# Reshaping a minibinder against a DNA gyrase inhibitor

The target is a DNA gyrase inhibitor from Eubacteriales.

Target sequence: MNSTSITNPFFSSEYNAFKSFEHYNEKIIIQNLADFKVIYERYIGNYSDIGVNWYSFMERYKTYIKPNTLLIEKSYDDPSITQLDKCIYDLCITVDEEVDIENVTTIKSGKFAVYEFSGYIHDIFATFLGIFNIWLPRSGYNRDERYALGIYQNIDRKNNHVTMDLCIAIK

Starting binder: VRYFFDEDGDGDIESIKDYLREKLEETDPDSPEASFIKDALELAEQNDPEAIAFVQILILIMLI

This is the structural model for those sequences.
């Protein structure tokens, strides 16, 4: 049996995409989220296209942006199962008032496990995988619906980090 | 994104404009990204909360 080296010099954030159950459990809060009324558009394909799709989305809907607008990514797939080019997701912005367009919906309220993410955007996918594969099986909860939410909260330009709530519906 | 906070308070508009100018120089001038950056720069010259909100959202999207 080869011993694991405890002197590995690599920083964990870049080379340790998955964390322990205890890490996820400490950063997860069980909450009932309110409804979100949103303008949305649906996309099919690899999540690596999300940035390009946000640009197109914002070109179309920039007049609806207010200081209190939230950006929400609603994903419908288990990325450990669904082929990446067939993933379905909605890009969403919240609205406070009635808007005269067809593509408005409500993201339904309910009980969620909410992970307080802070880090690089490229670590979001692996973080969802960790929540689904490491935390959820040992959490005592069951997945309620087949979608998850990413709710952007803040940006740290100095460190190129985002803070966001990664939310999984549970029962 | 409802709140952009730099914990050090370094979110001044001049550094945002400098960042946008650098990014624009790196971007294909015929791309939709270039159009958004140009719009963001024009808005950053205004001191209007909705304009600032849009600029901060654009910067977020550039990180994505």
């Amino acid at each position: 049996m080869n011993s694991t080296s405890i002197t590995n010099p690599f920083f964990s954030s870049e080379y340790n995409a998955f964390k322990s159950f205890e890490h996820y459990n400490e950063k997860i809060i069980i909450q009932n989220l309110a409804d979100f009324k949103v303008i949305y558009e649906r996309y099919i394909g690899n999540y690596s296209d999300i940035g390009v799709n946000w640009y197109s989305f914002m070109e179309r809907y920039k007049t609806y942006i207010k200081p209190n607008t939230l950006l929400i990514e609603k994903s419908y797939d288990d990325p450990s199962i669904t082929q990446l080019d067939k993933c379905i997701y909605d890009l969403c912005i919240t609205v406070d008032e009635e808007v005269d367009i067809e593509n408005v919906t409500t993201i339904k309220s309910g009980k969620f496990a909410v992970y307080e993410f802070s880090g690089y955007i490229h670590d979001i996918f692996a973080t969802f995988l960790g929540i689904f594969n490491i935390w959820l099986p040992r959490s005592g909860y069951n997945r309620d619906e087949r979608y998850a939410l990413g709710i952007y909260q803040n940006i740290d330009r100095k460190n190129n980090h985002v803070t966001m709530d990664l939310c999984i519906a549970i029962k | 994104v409802r709140y952009f906070f730099d914990e050090d308070g370094d979110g001044d508009i001049e550094s945002i404009k400098d960042y946008l100018r650098e990014k624009l120089e790196e971007t294909d001038p015929d791309s939709p990204e270039a159009s958004f950056i140009k719009d963001a720069l024009e808005l950053a010259e205004q001191n209007d909360p909705e304009a600032i909100a849009f600029v901060q959202i654009l910067i977020l999207i550039m990180l994505i």

Every structure and outcome here is a computed prediction, not a laboratory measurement.

## The N-terminal loop and the helices

The first candidate, V1I, leaves the modelled interface about as good as before. Binder Val1 only grazes target Pro67, Leu70, Gln153 and Asn154, and isoleucine grazes just Pro67. The baseline, meaning the best design so far, changes only when a candidate beats it.

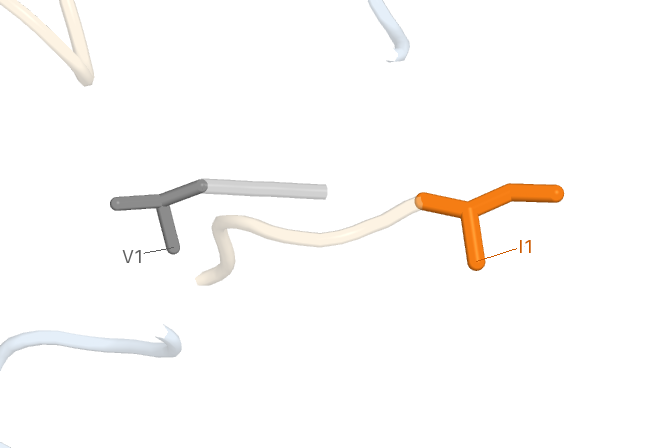
V1I, with the old side chain gray and the new one orange; target residues, blue in close-ups, are too distant to appear. Here and below, any dashes link polar atoms that lie close in one sampled model; a bond that most other predictions lack is treated as absent in the text.

The calculation is indifferent to F36Y, in helix 2. Binder Phe36 rests against target Tyr55 and Glu59. The tyrosine variant cannot be placed reliably, so the role of its added hydroxyl is unknown.

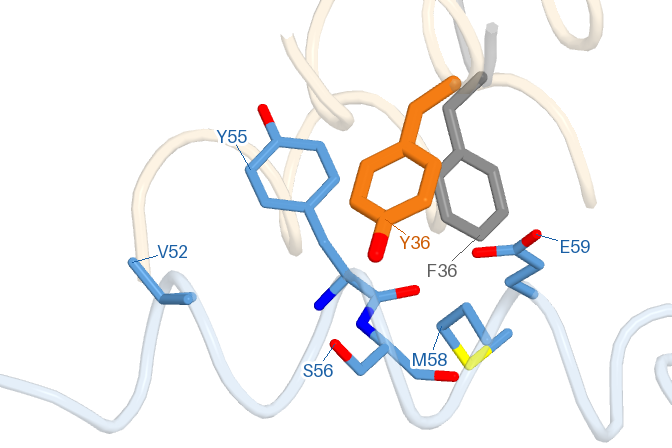
F36Y, overlaid on the baseline pose near target Tyr55, Met58 and Glu59.

V1L makes no appreciable difference. Leucine reaches target Leu70, but binder Phe36 loses target Glu59 and binder Ile59 loses target Arg157, so gain and loss may cancel.

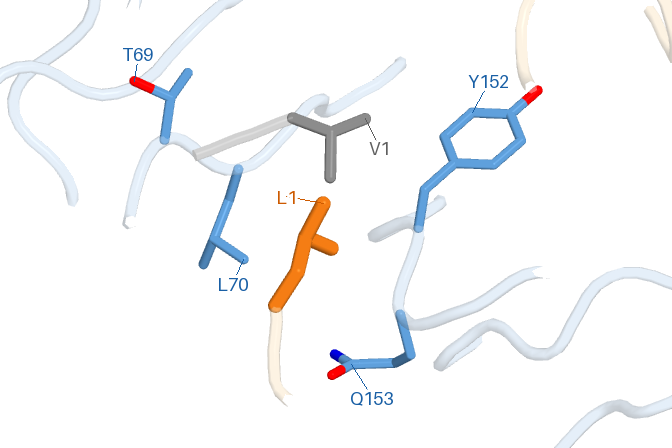
V1L beside target Thr69, Leu70, Tyr152 and Gln153.

R2L+I59W is disfavored by the calculation. In the baseline, the binder's loop residue Arg2 lies against target Leu70, and its helix 3 residue Ile59 against target Arg157. Tryptophan may be too bulky there, but with paired swaps and no dependable structure, the cause stays open.

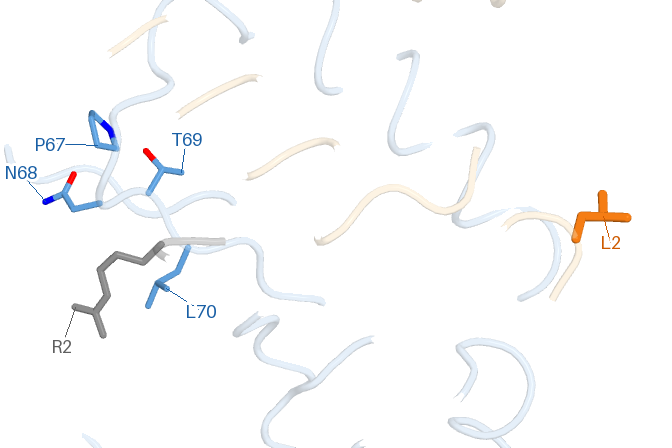
R2L, overlaid on the baseline pose near target Pro67, Asn68, Thr69 and Leu70.

With R2K, the modelled interface holds level. Lysine keeps the positive charge but leaves target Leu70 and merely brushes Gln153 and Asn154, suggesting that the arginine's packing contributes little.

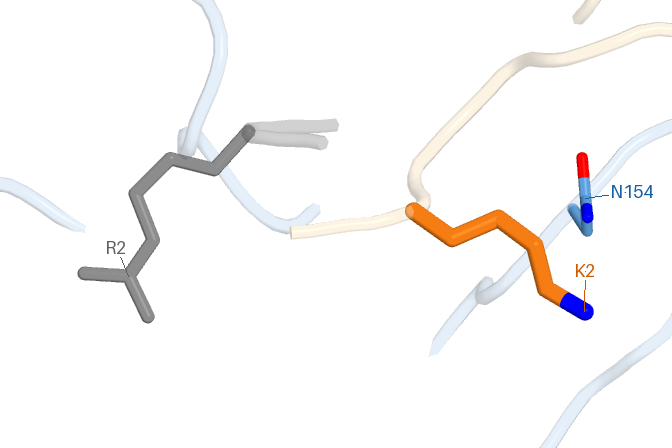
R2K beside target Asn154.

The modelled interface deteriorates with G11R. Binder Gly11, in the loop, has no stable target contact, and the variant's placement is uncertain, so contacts offer no explanation. The loop may need glycine's backbone freedom.

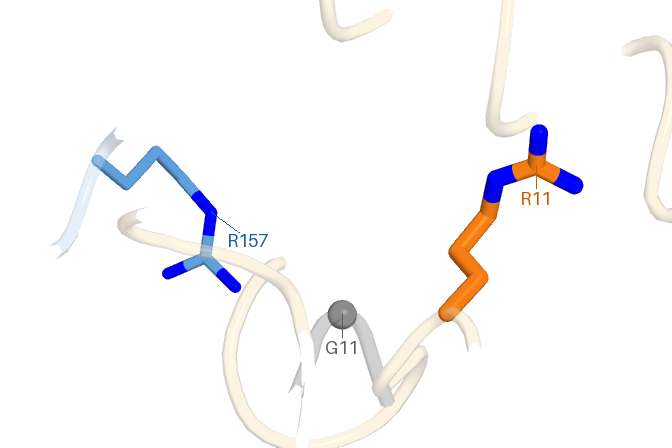
G11R, overlaid on the baseline pose near target Arg157.

Y3V is favored by the calculation and becomes the baseline. Binder Tyr3 only skims target Gln153 and Asn154, whereas valine settles against Ile155 and Arg157. Binder Arg2 gains backbone-to-backbone hydrogen bonds with target Gln153 and Ile155, and binder Val1 picks up Ile155 as binder Leu63 loses it. Valine branches close to the backbone and suits an extended chain, which may help the loop pair with the target's strand.

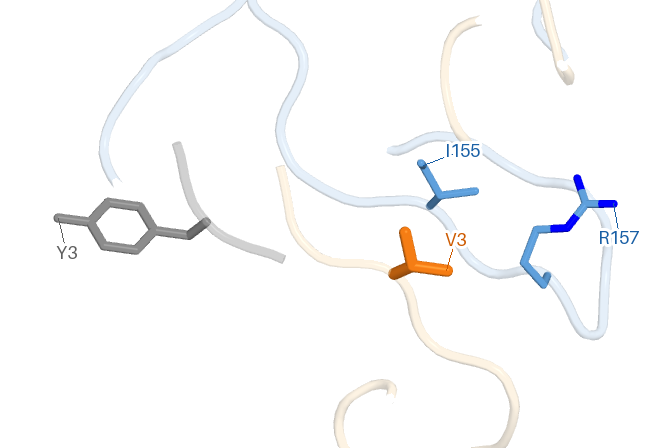
Y3V beside target Ile155 and Arg157.

The calculation disfavors F4W+E33A. Like binder Phe4, tryptophan makes backbone hydrogen bonds to target Ile155 and Arg157, but its side chain trades Asp156 for Asn154. In helix 2, alanine gives up binder Glu33's packing against target Tyr55. Binder Arg2 also loses its bond to target Gln153, and binder Lys23 approaches the target's similarly charged Arg157. Either swap could be responsible.

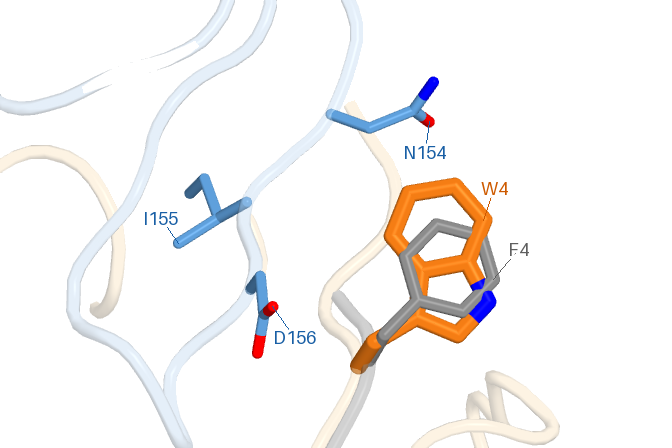
F4W beside target Asn154, Ile155 and Asp156.

## The helical face

With I57A, in helix 3, the modelled interface deteriorates. Binder Ile57 spans a hydrophobic patch formed by target Met58, Ile65 and Leu71, of which alanine reaches only Leu71. Binder Ala53 gains target Lys66 and Pro67, while binder Ile59 and Leu63 lose target Arg157 and Asn160, respectively. A lone methyl group probably leaves the patch underfilled.

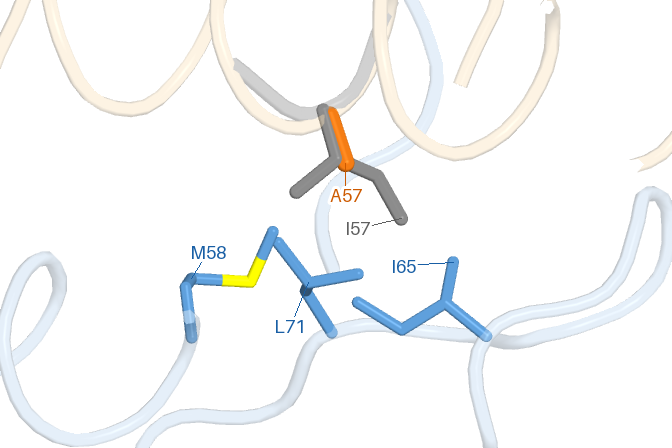
I57A beside target Met58, Ile65 and Leu71.

F36L improves the modelled interface greatly and joins Y3V in the baseline. Before this swap, binder Phe36 touches target Tyr55 and Met58; leucine keeps both and adds Glu59. Binder Pro32 now meets target Tyr55, binder Pro49 meets target Pro67, and binder Arg2 gains a backbone hydrogen bond to target Asn154, although binder Val1 and Phe54 shed some packing. Leucine is still hydrophobic, but may nestle against the target helix more easily than a rigid ring.

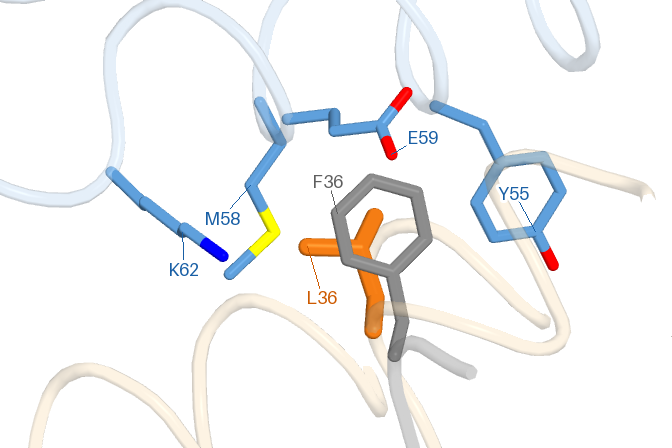
F36L beside target Tyr55, Met58, Glu59 and Lys62.

I59S is strongly disfavored. Binder Ile59 sits against target Ile155 in this baseline, while serine hardly reaches it or Arg157. The contacts just gained by binder Arg2, Pro32 and Pro49 also vanish, hinting that nonpolar bulk here helps seat the whole binder.

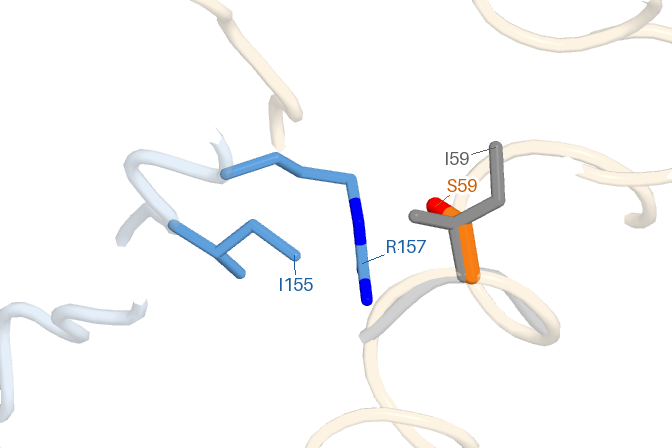
I59S beside target Ile155 and Arg157.

## The charged edges

The modelled interface deteriorates sharply with Y19W+E50R. Binder Tyr19, in helix 1, leans on target Arg157, which tryptophan scarcely meets. Binder Glu50, in helix 3, forms a salt bridge with target Lys66; arginine forfeits it and only grazes target Thr63, Ile65 and Pro67. Binder Phe4 and Phe5 also lose their hold on target Arg157. Reversing a charge beside lysine is a plausible cost, but neither swap is tested alone.

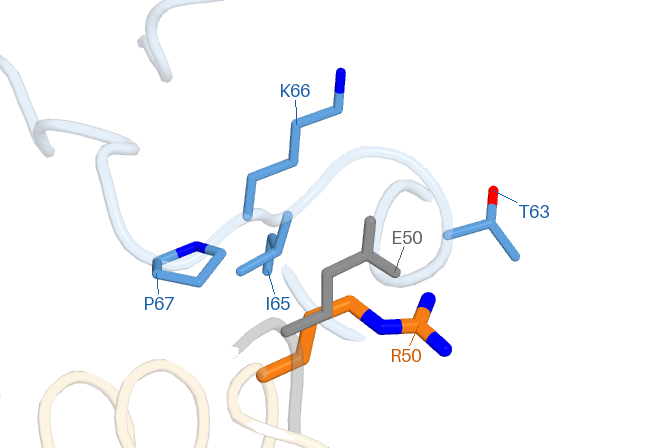
E50R beside target Thr63, Ile65, Lys66 and Pro67.

Y19E+L60Y is heavily disfavored by the calculation. At binder position 19, glutamate replaces the ring's packing with a salt bridge to target Arg157. In helix 3, binder Leu60 contacts target Tyr152 and Ile155, and tyrosine exchanges Tyr152 for Asn154. Binder Phe5 loses target Arg157, and binder Asp39 nears the target's like-charged Glu59. The swaps cannot be separated, but a new salt bridge evidently does not guarantee a better prediction.

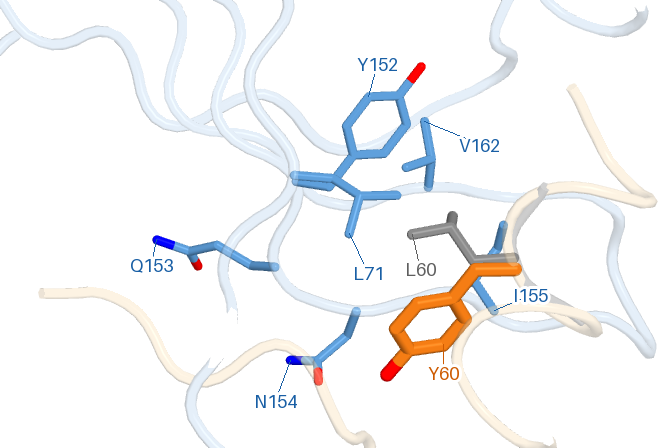
L60Y beside target Leu71, Tyr152, Asn154 and Ile155.

## Helix 2 and the target's Tyr55

L36D makes the modelled interface deteriorate severely. Aspartate touches target Tyr55 and hydrogen-bonds to it, but abandons leucine's contacts with Met58 and Glu59. Binder Pro32 and Glu33 also stop packing against that tyrosine. A short, charged side chain is costly to remove from water and probably fits this site poorly.

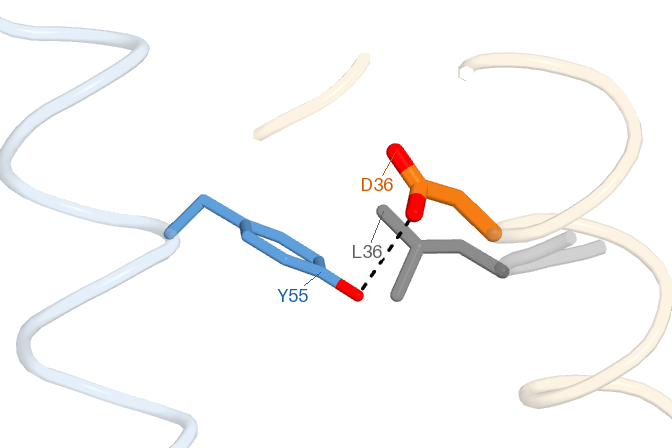
L36D beside target Tyr55.

The calculation favors P32I+E33K, and both swaps enter the baseline. Isoleucine keeps binder Pro32's contacts with target Tyr55 and Glu59 and adds Ser56. Lysine still lies against target Tyr55, without binder Glu33's hydrogen bond. The gain comes despite binder Asp39 nearing target Glu59. Broader packing or a less negative helix could explain it, so neither swap takes sole credit.

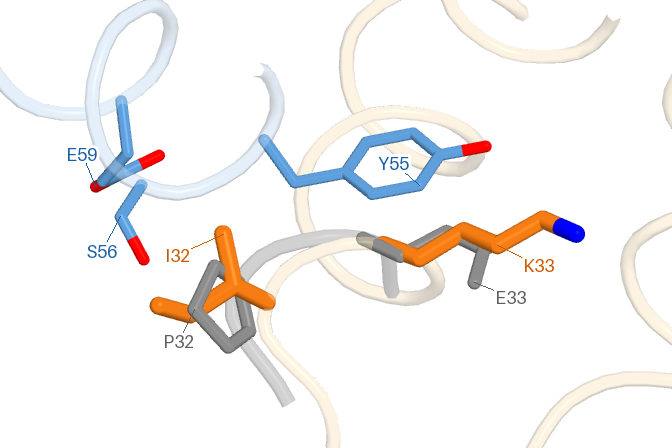
P32I+E33K beside target Tyr55, Ser56 and Glu59.

L36H+A53K is disfavored by a wide margin. Binder Leu36 covers target Tyr55, Met58 and Glu59, while binder Ala53, in helix 3, just skirts target Ile65, Lys66 and Pro67. The variant yields no trustworthy structure. Histidine may be too polar, or the new lysine may repel target Lys66, but both are conjectures.

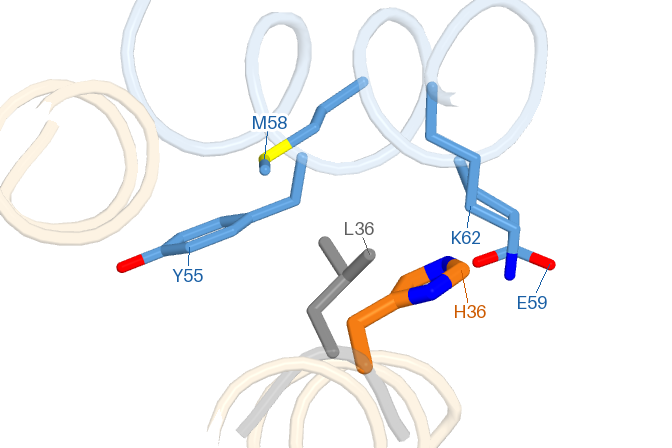
L36H, overlaid on the baseline pose near target Tyr55, Met58, Glu59 and Lys62.

## The whole interface

The best design carries Y3V+P32I+E33K+F36L. The calculation strongly favors it over the start and predicts its interface with confidence.

Final binder: VRVFFDEDGDGDIESIKDYLREKLEETDPDSIKASLIKDALELAEQNDPEAIAFVQILILIMLI

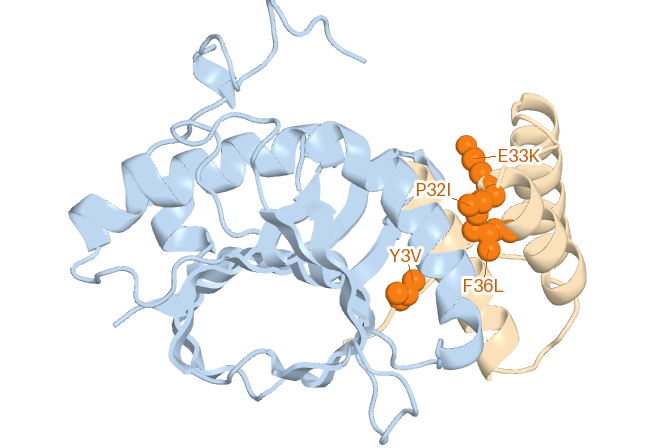
The final complex, with the target pale blue, the binder pale orange and the changed side chains as orange spheres.

The predictions favor a hydrophobic center. Binder Leu36 lies across target Tyr55, Met58 and Glu59, with the Ile32 and Lys33 pair alongside. Binder Ile57 fills the patch around target Met58 and Leu71, while binder Ile59 and Leu60 meet target Ile155. Binder Ile61 and Ile64 reach target Trp54, though neither is varied.

Around that center, the preferred design keeps binder Glu50 paired with target Lys66, and binder Tyr19 against target Arg157. In the binder's loop, the predictions favor keeping Gly11 and choosing valine over tyrosine at position 3, perhaps for backbone shape, since Val3 is not among the final model's main contacts. The conservative swaps at positions 1 and 2 matter little.

The calculations argue against shrinking binder Ile57 or Ile59 and against placing aspartate at position 36. More tentatively, because the evidence comes from paired swaps, they discourage reversing Glu50's charge, replacing Tyr19, and adding aromatic bulk at binder positions 4, 59 or 60.